Student: This site on a bacterial HTH arsR-type domain-containing protein sets a stretch of greasy, mostly helical surface beside charged arginines and glutamates. How does a small binder cope with both kinds of chemistry?

The target sequence is: MSMSATLKAIADPMRRSILELLRQGSMSAGDIAQHFPALTQATVSYHLKLLKQADLITETRKKNFIYYELNASVFEEVLTWIYGLGLGDKEHDA

The starting minibinder, 68 residues long, is: QSISRDIIAFVIEALAVIAKIQEALDKKGDPKEAIKELLEILKKYGSNSKFADFYKRLYNYFKRLLEQ

Tutor: Every structure and outcome here is a computed prediction, untested by experiment. At the start, the binder lays helix 1 across the site, with some contact from helix 3. Each design is built on the best so far, the incumbent, and compared with it.

Student: Take binder Val11 to Ala, Ala16 to Pro and Leu58 to Asn. In helix 1, Val11 touches target Phe75, Val78 and Leu79, and Ala16 meets target Arg16. Leu58, in helix 3, touches target Ile82. What happens?

Tutor: Predicted binding is far weaker, and no reliable pose emerges. A smaller side chain, a helix-breaking proline and a polar group replacing a greasy one could each contribute.

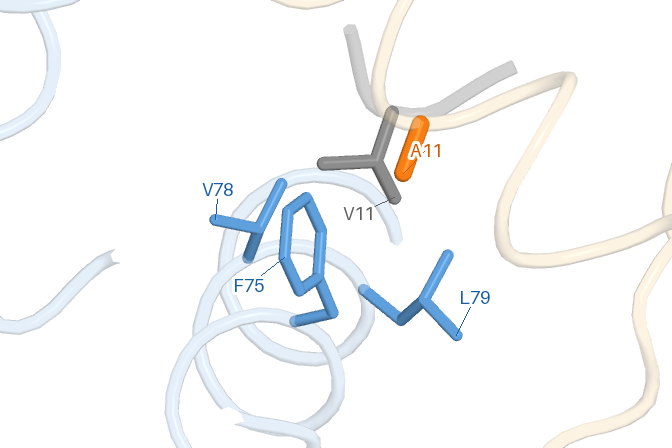
Binder Val11 to Ala near target Phe75, Val78 and Leu79, with the old side chain gray, the new one orange and target residues blue. In every panel, a dashed line is a polar contact in that particular model; the description keeps to bonds found in a majority of the models.

Student: What about Tyr55 to Asn, in helix 3? The tyrosine has no lasting contact with the target.

Tutor: The modelled interface improves greatly, making this the incumbent. Asn55 lies against target Tyr83 and hydrogen-bonds to it. Binder Phe10, Ile12 and Phe51 also gain contacts, with target Tyr83, Ile10 and Leu79 respectively. The compact amide probably offers a polar partner while letting its neighbours settle closer.

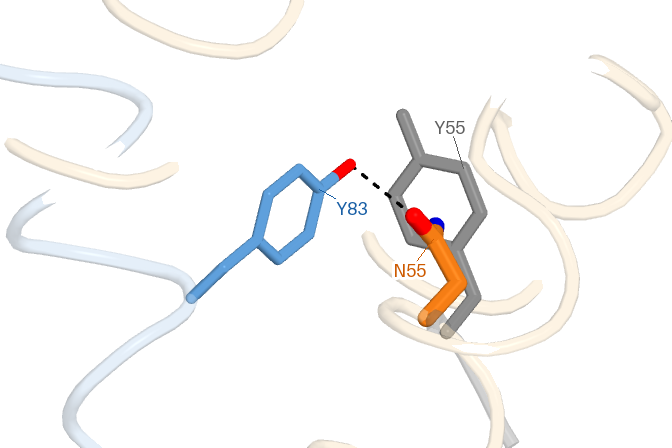
Binder Tyr55 to Asn beside target Tyr83.

Student: Next come Ile3 to Leu and Phe54 to Glu. Ile3, in a loop, makes no steady target contact, while Phe54 in helix 3 rests on target Tyr83.

Tutor: This design ranks higher, and both replacements are carried forward. Leu3 reaches target Phe75 and Glu76, and Glu54 still touches Tyr83. Binder Ile18 gains target Leu85, while binder Arg57 hydrogen-bonds to the target backbone at Tyr83 and Leu85. These additions may explain the gain, though neither replacement can be credited alone.

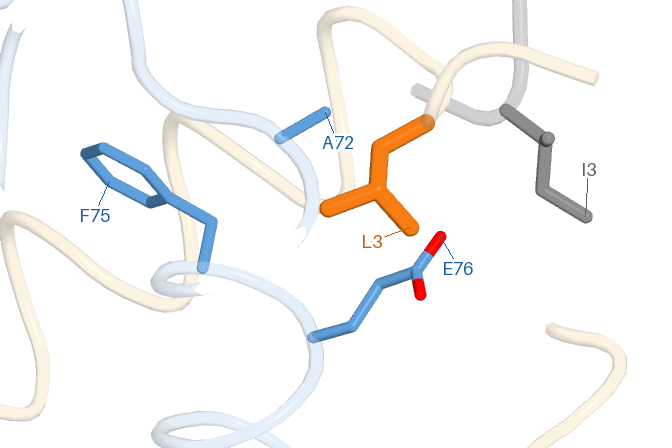
Binder Ile3 to Leu near target Ala72, Phe75 and Glu76, with the old binder laid onto the new pose.

Student: Tyr61, in helix 3, lies against target Gly86. How does Tyr61 to Ala fare?

Tutor: It is predicted to be neutral, so the incumbent stays. Ala61 only grazes Gly86, and binder Arg57 loses its hydrogen bonds to the target backbone. Apparently neither the ring nor those bonds are essential.

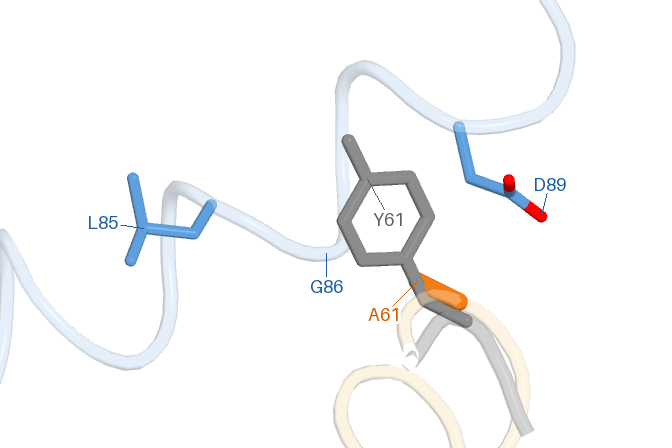
Binder Tyr61 to Ala near target Leu85, Gly86 and Asp89.

Student: And Ile7 to Phe, Phe10 to Trp and Phe62 to Leu? In helix 1, Ile7 touches target Leu79, and Phe10 covers target Leu79, Ile82 and Tyr83. Phe62, in helix 3, meets target Leu85.

Tutor: Together they are predicted to be highly damaging. Phe7 keeps Leu79, but Trp10 loses Ile82 and Leu62 has no steady target contact. Bulkier rings may fit poorly, or the shorter leucine may leave a gap.

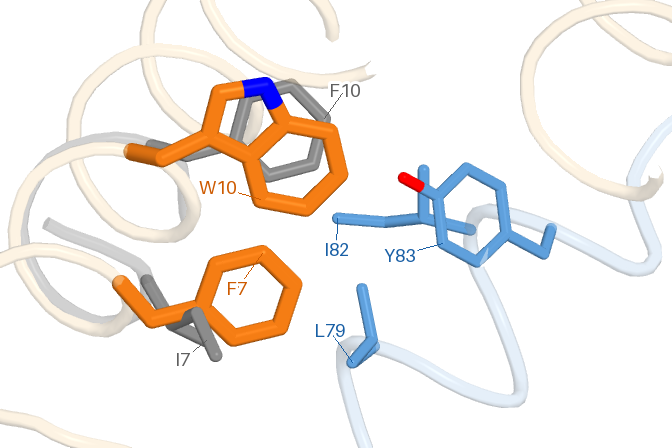
Binder Phe10 to Trp and Ile7 to Phe near target Leu79, Ile82 and Tyr83.

Student: Back at the contact with target Gly86, what does Tyr61 to His do?

Tutor: The design ranks about level, and the incumbent remains. His61 keeps that contact. As with alanine, the result suggests an undemanding position.

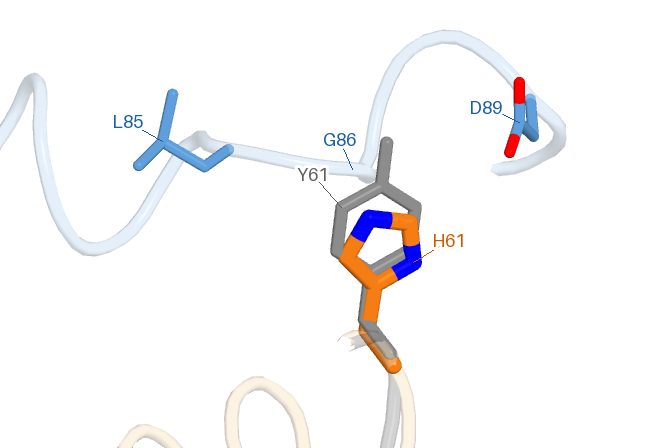
Binder Tyr61 to His near target Leu85, Gly86 and Asp89.

Student: Consider Leu15 to Val with Glu54 to Gln. Leu15, in helix 1, sits among target Ile10, Val78, Trp81 and Ile82, and Glu54 touches target Tyr83.

Tutor: The pair is predicted to be tolerated, without displacing the incumbent. Val15 touches target Leu7 and Ile10, and Gln54 stays on Tyr83. The new hydrophobic contact may offset those lost, although the glutamine could also compensate.

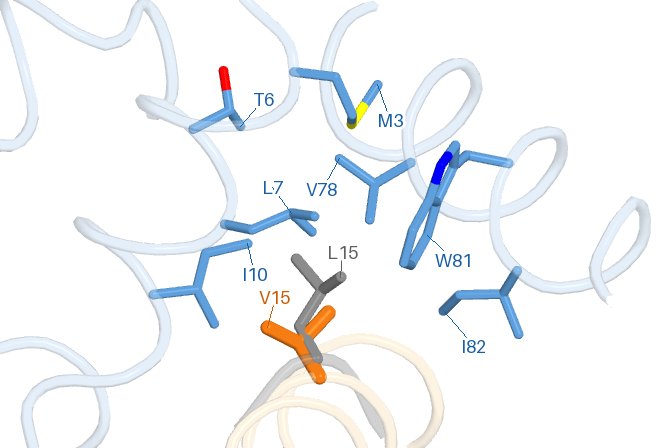
Binder Leu15 to Val among target Met3, Thr6, Leu7, Ile10, Val78, Trp81 and Ile82.

Student: What of Ala16 to Ser and Leu58 to Phe? Ala16 meets target Arg16, and Leu58 now touches target Ile82, Tyr83 and Leu85.

Tutor: The modelled interface deteriorates sharply. Both positions keep their partners, and Phe58 adds target Gly86, but binder Ile12, Ile18 and Ala19 lose target Ile10, Trp81 and Leu7 respectively. Perhaps the larger ring props helix 1 away, though serine may share the blame.

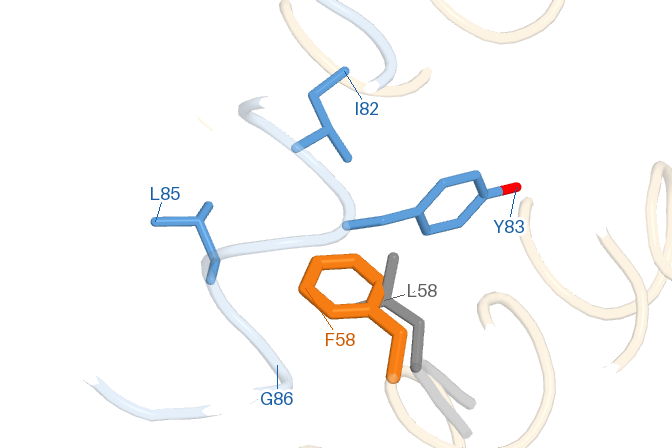
Binder Leu58 to Phe near target Ile82, Tyr83, Leu85 and Gly86.

Student: Another design combines Ile8 to Glu, Glu54 to Val and Arg57 to Ile. Ile8, in helix 1, touches target Arg23, Leu70 and Phe75. In helix 3, Glu54 meets target Tyr83, while Arg57 bonds to the target backbone and touches its Leu87.

Tutor: It ranks far lower. The pose shifts: Val54 and Ile57 both reach target Ile82 and Tyr83, but position 57's hydrogen bonds vanish, Glu8 loses Arg23, and binder Leu3 leaves target Phe75 and Glu76. One plausible cost is stripping water from a carboxylate to set it against Leu70 and Phe75.

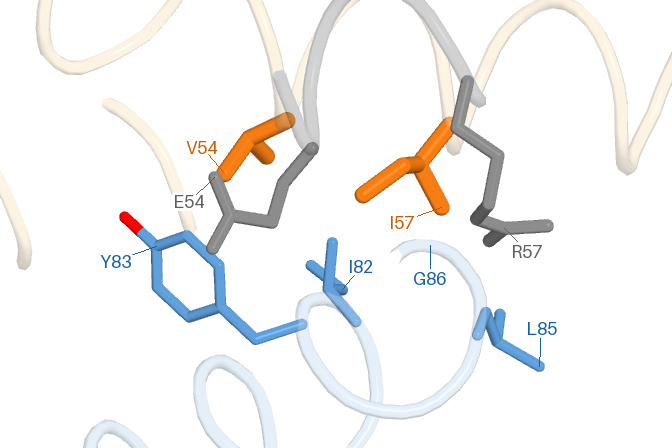
Binder Arg57 to Ile and Glu54 to Val near target Ile82, Tyr83, Leu85 and Gly86, with the old binder laid onto the new pose.

Student: How about Val11 to Phe with Arg57 to Gln? Val11 now nestles among target Phe75, Val78, Leu79 and Ile82, and Arg57 has those backbone bonds.

Tutor: Predicted binding is much weaker. Phe11 retains only Phe75 and Val78, and Gln57 merely brushes target Gly86 and Leu87. Since the same bonds disappear harmlessly with Tyr61 to Ala, crowding by the ring is the likelier cause, though it is not isolated.

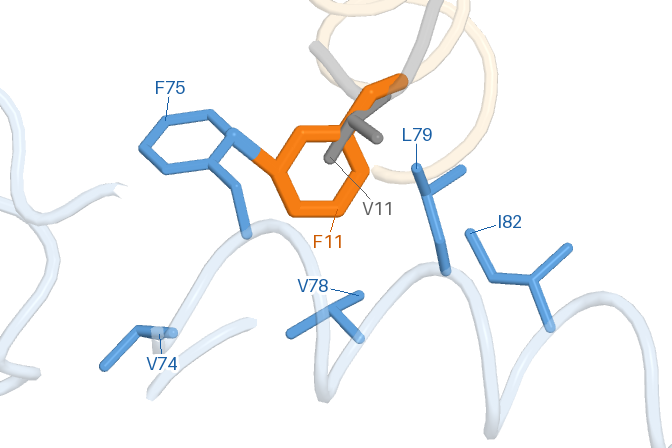
Binder Val11 to Phe near target Val74, Phe75, Val78, Leu79 and Ile82.

Student: What follows from Leu15 to Lys alone, where leucine touches target Ile10, Val78, Trp81 and Ile82?

Tutor: That replacement is predicted to be strongly deleterious. Lys15 keeps all those neighbours and adds target Leu7, but none can balance its charge. Burying an ammonium group probably costs far more than the contacts return.

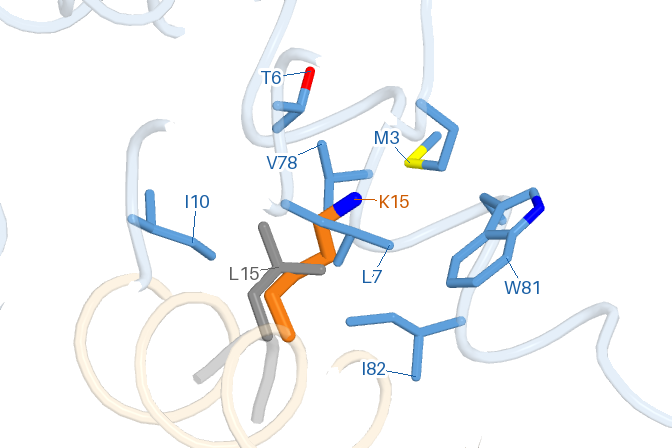
Binder Leu15 to Lys among target Met3, Thr6, Leu7, Ile10, Val78, Trp81 and Ile82.

Student: And Leu3 to Met, in the loop resting on target Phe75 and Glu76?

Tutor: Predicted binding is essentially unchanged, and leucine stays. Met3 touches the same residues, so either flexible hydrophobic chain seems to serve.

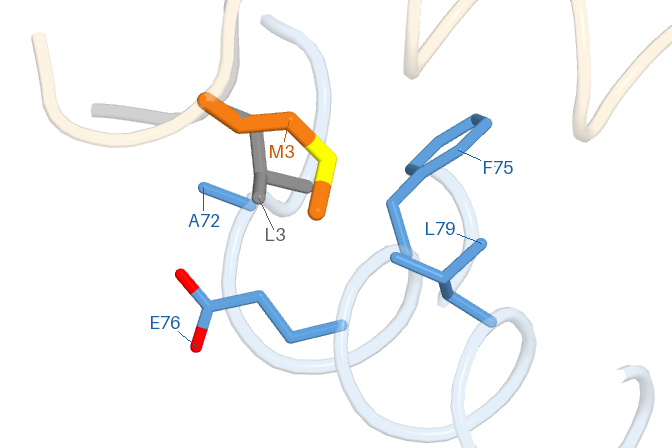
Binder Leu3 to Met near target Ala72, Phe75, Glu76 and Leu79.

Student: Now take Ile12 to Val, Ala16 to Thr and Glu54 to Leu. Ile12, in helix 1, spans target Ile10, Arg16, Leu19, Glu20 and Phe75. The other two touch target Arg16 and Tyr83 respectively.

Tutor: This design ranks much lower. Thr16 and Leu54 keep their partners, but Val12 reaches only Glu20 and Phe75. Shortening it may leave a hollow, and threonine suits a helix less well than alanine does. The effects cannot be separated here.

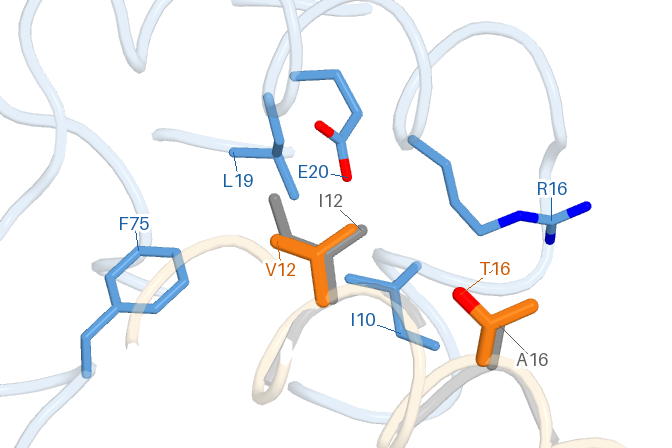
Binder Ile12 to Val and Ala16 to Thr near target Ile10, Arg16, Leu19, Glu20 and Phe75.

Student: What about Val11 to Met, Leu58 to Met and Phe62 to Tyr? Val11 occupies the patch around target Val78, and both Leu58 and Phe62 touch target Leu85.

Tutor: The modelled interface deteriorates. Met11 keeps valine's partners, but Met58 loses Leu85 and Tyr62 scarcely reaches it. Poorer cover of that leucine may matter, as may methionine's extra length at position 11.

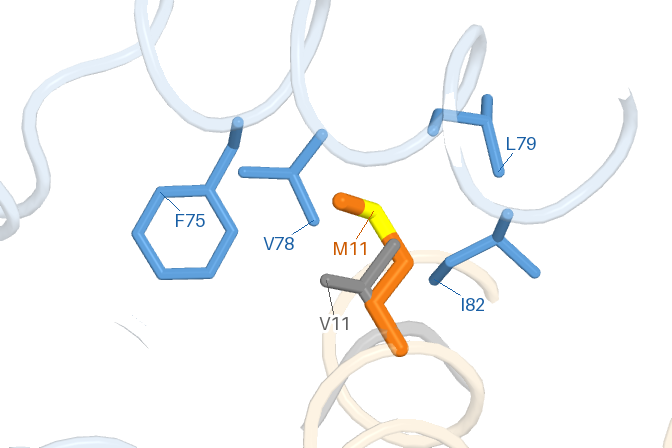
Binder Val11 to Met near target Phe75, Val78, Leu79 and Ile82.

Student: Binder Phe10 lies over target Leu79, Ile82 and Tyr83. How does Phe10 to Ser turn out?

Tutor: It is predicted to be severely damaging. Ser10 has no steady hold on the target, and binder Ile7 and Leu15 lose target Leu79 and Trp81 respectively. The ring probably both buries hydrophobic surface and steadies the helix against it.

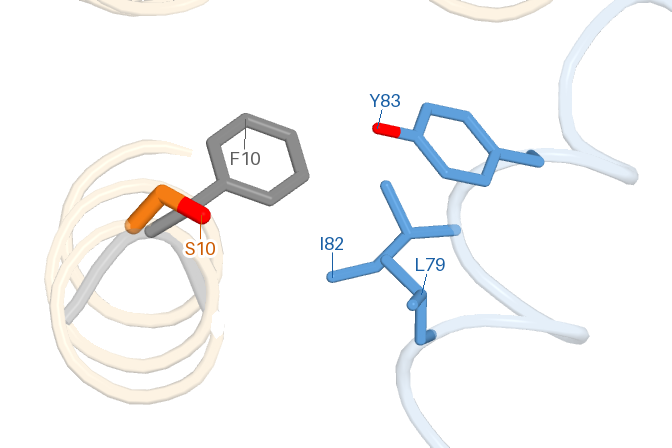
Binder Phe10 to Ser near target Leu79, Ile82 and Tyr83.

Student: Suppose Ile8 to Leu accompanies Leu15 to Val. Ile8 touches target Arg23, Leu70 and Phe75, and Leu15 sits in the cluster around target Trp81.

Tutor: Predicted binding is weaker. Leu8 loses Arg23, and Val15 again touches only target Leu7 and Ile10. Because Val15 is tolerated alongside Gln54, suspicion falls on the altered branching at position 8, though this does not prove it.

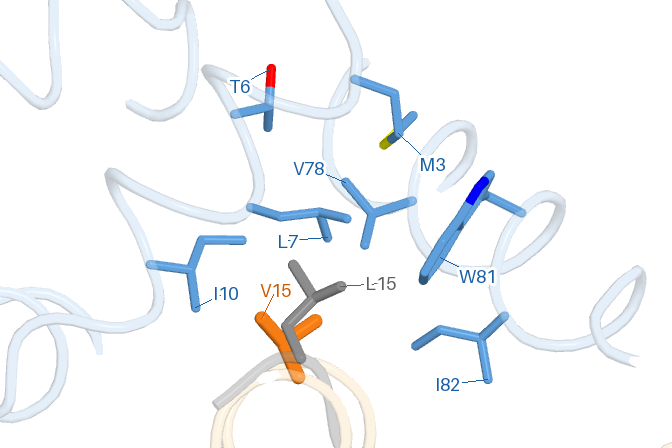
Binder Leu15 to Val among target Met3, Thr6, Leu7, Ile10, Val78, Trp81 and Ile82.

Student: What happens with Val11 to Ile, Glu13 to Arg and Phe51 to Tyr? Val11 touches target Phe75, Val78, Leu79 and Ile82. Glu13, in helix 1, lies near target Glu20, and Phe51, in a loop, meets target Leu79 and Tyr83.

Tutor: The combination is predicted to be beneficial and becomes the incumbent. Arg13 forms a salt bridge with Glu20, though it also approaches the like charge of target Arg23. Ile11 keeps valine's partners except Ile82, Tyr51 keeps its contacts, and binder Arg5 gains a hydrogen bond to the backbone of target Gln24. Turning repulsion into attraction is an appealing explanation, but the other replacements may contribute.

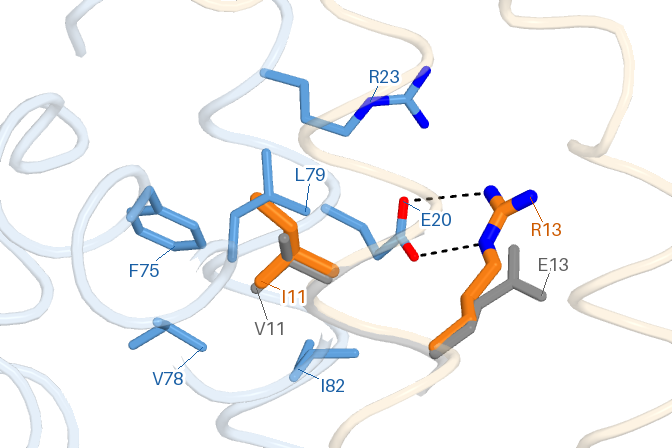
Binder Val11 to Ile and Glu13 to Arg near target Glu20, Arg23, Phe75, Val78, Leu79 and Ile82.

Student: Which design is best overall?

Tutor: That one, which ranks far higher than the start. It carries Ile3 to Leu, Val11 to Ile, Glu13 to Arg, Phe51 to Tyr, Phe54 to Glu and Tyr55 to Asn.

Its sequence is: QSLSRDIIAFIIRALAVIAKIQEALDKKGDPKEAIKELLEILKKYGSNSKYADENKRLYNYFKRLLEQ

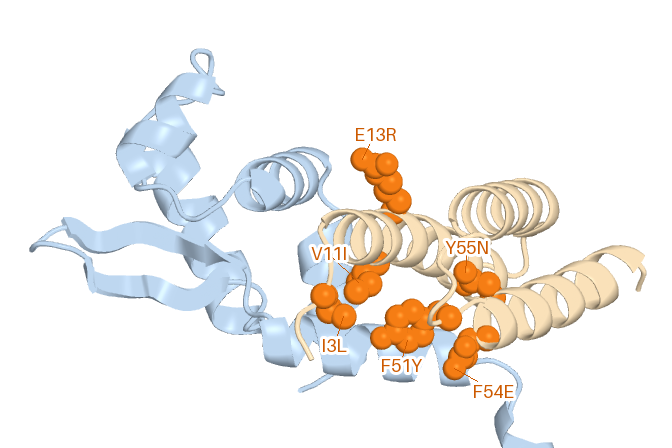
The whole final complex, with the target pale blue, the binder pale orange and side chains that differ from the start as orange spheres.

Student: So what does this target want from a binder?

Tutor: The predictions favor a closely fitted hydrophobic face on helix 1, covering target Phe75, Val78, Leu79 and Ile82. On the binder, that means isoleucine at 8 and 12, phenylalanine at 10, valine or isoleucine at 11, and leucine or perhaps valine at 15, supported by Leu58 in helix 3 and leucine or methionine at 3.

Around that face, they favor matched polar partners: most clearly Asn55 for target Tyr83, and probably Arg13 for target Glu20. Binder position 61 appears permissive.

The clearest things to avoid are lysine's charge at 15 and a small polar residue at 10. Designs with several replacements also argue, less directly, against charge at 8, larger rings at 10, aromatic side chains at 11 or 58, shortening 12, and giving up alanine at 16. Keeping contacts is not enough in these models unless the side chain's shape and charge also suit its surroundings.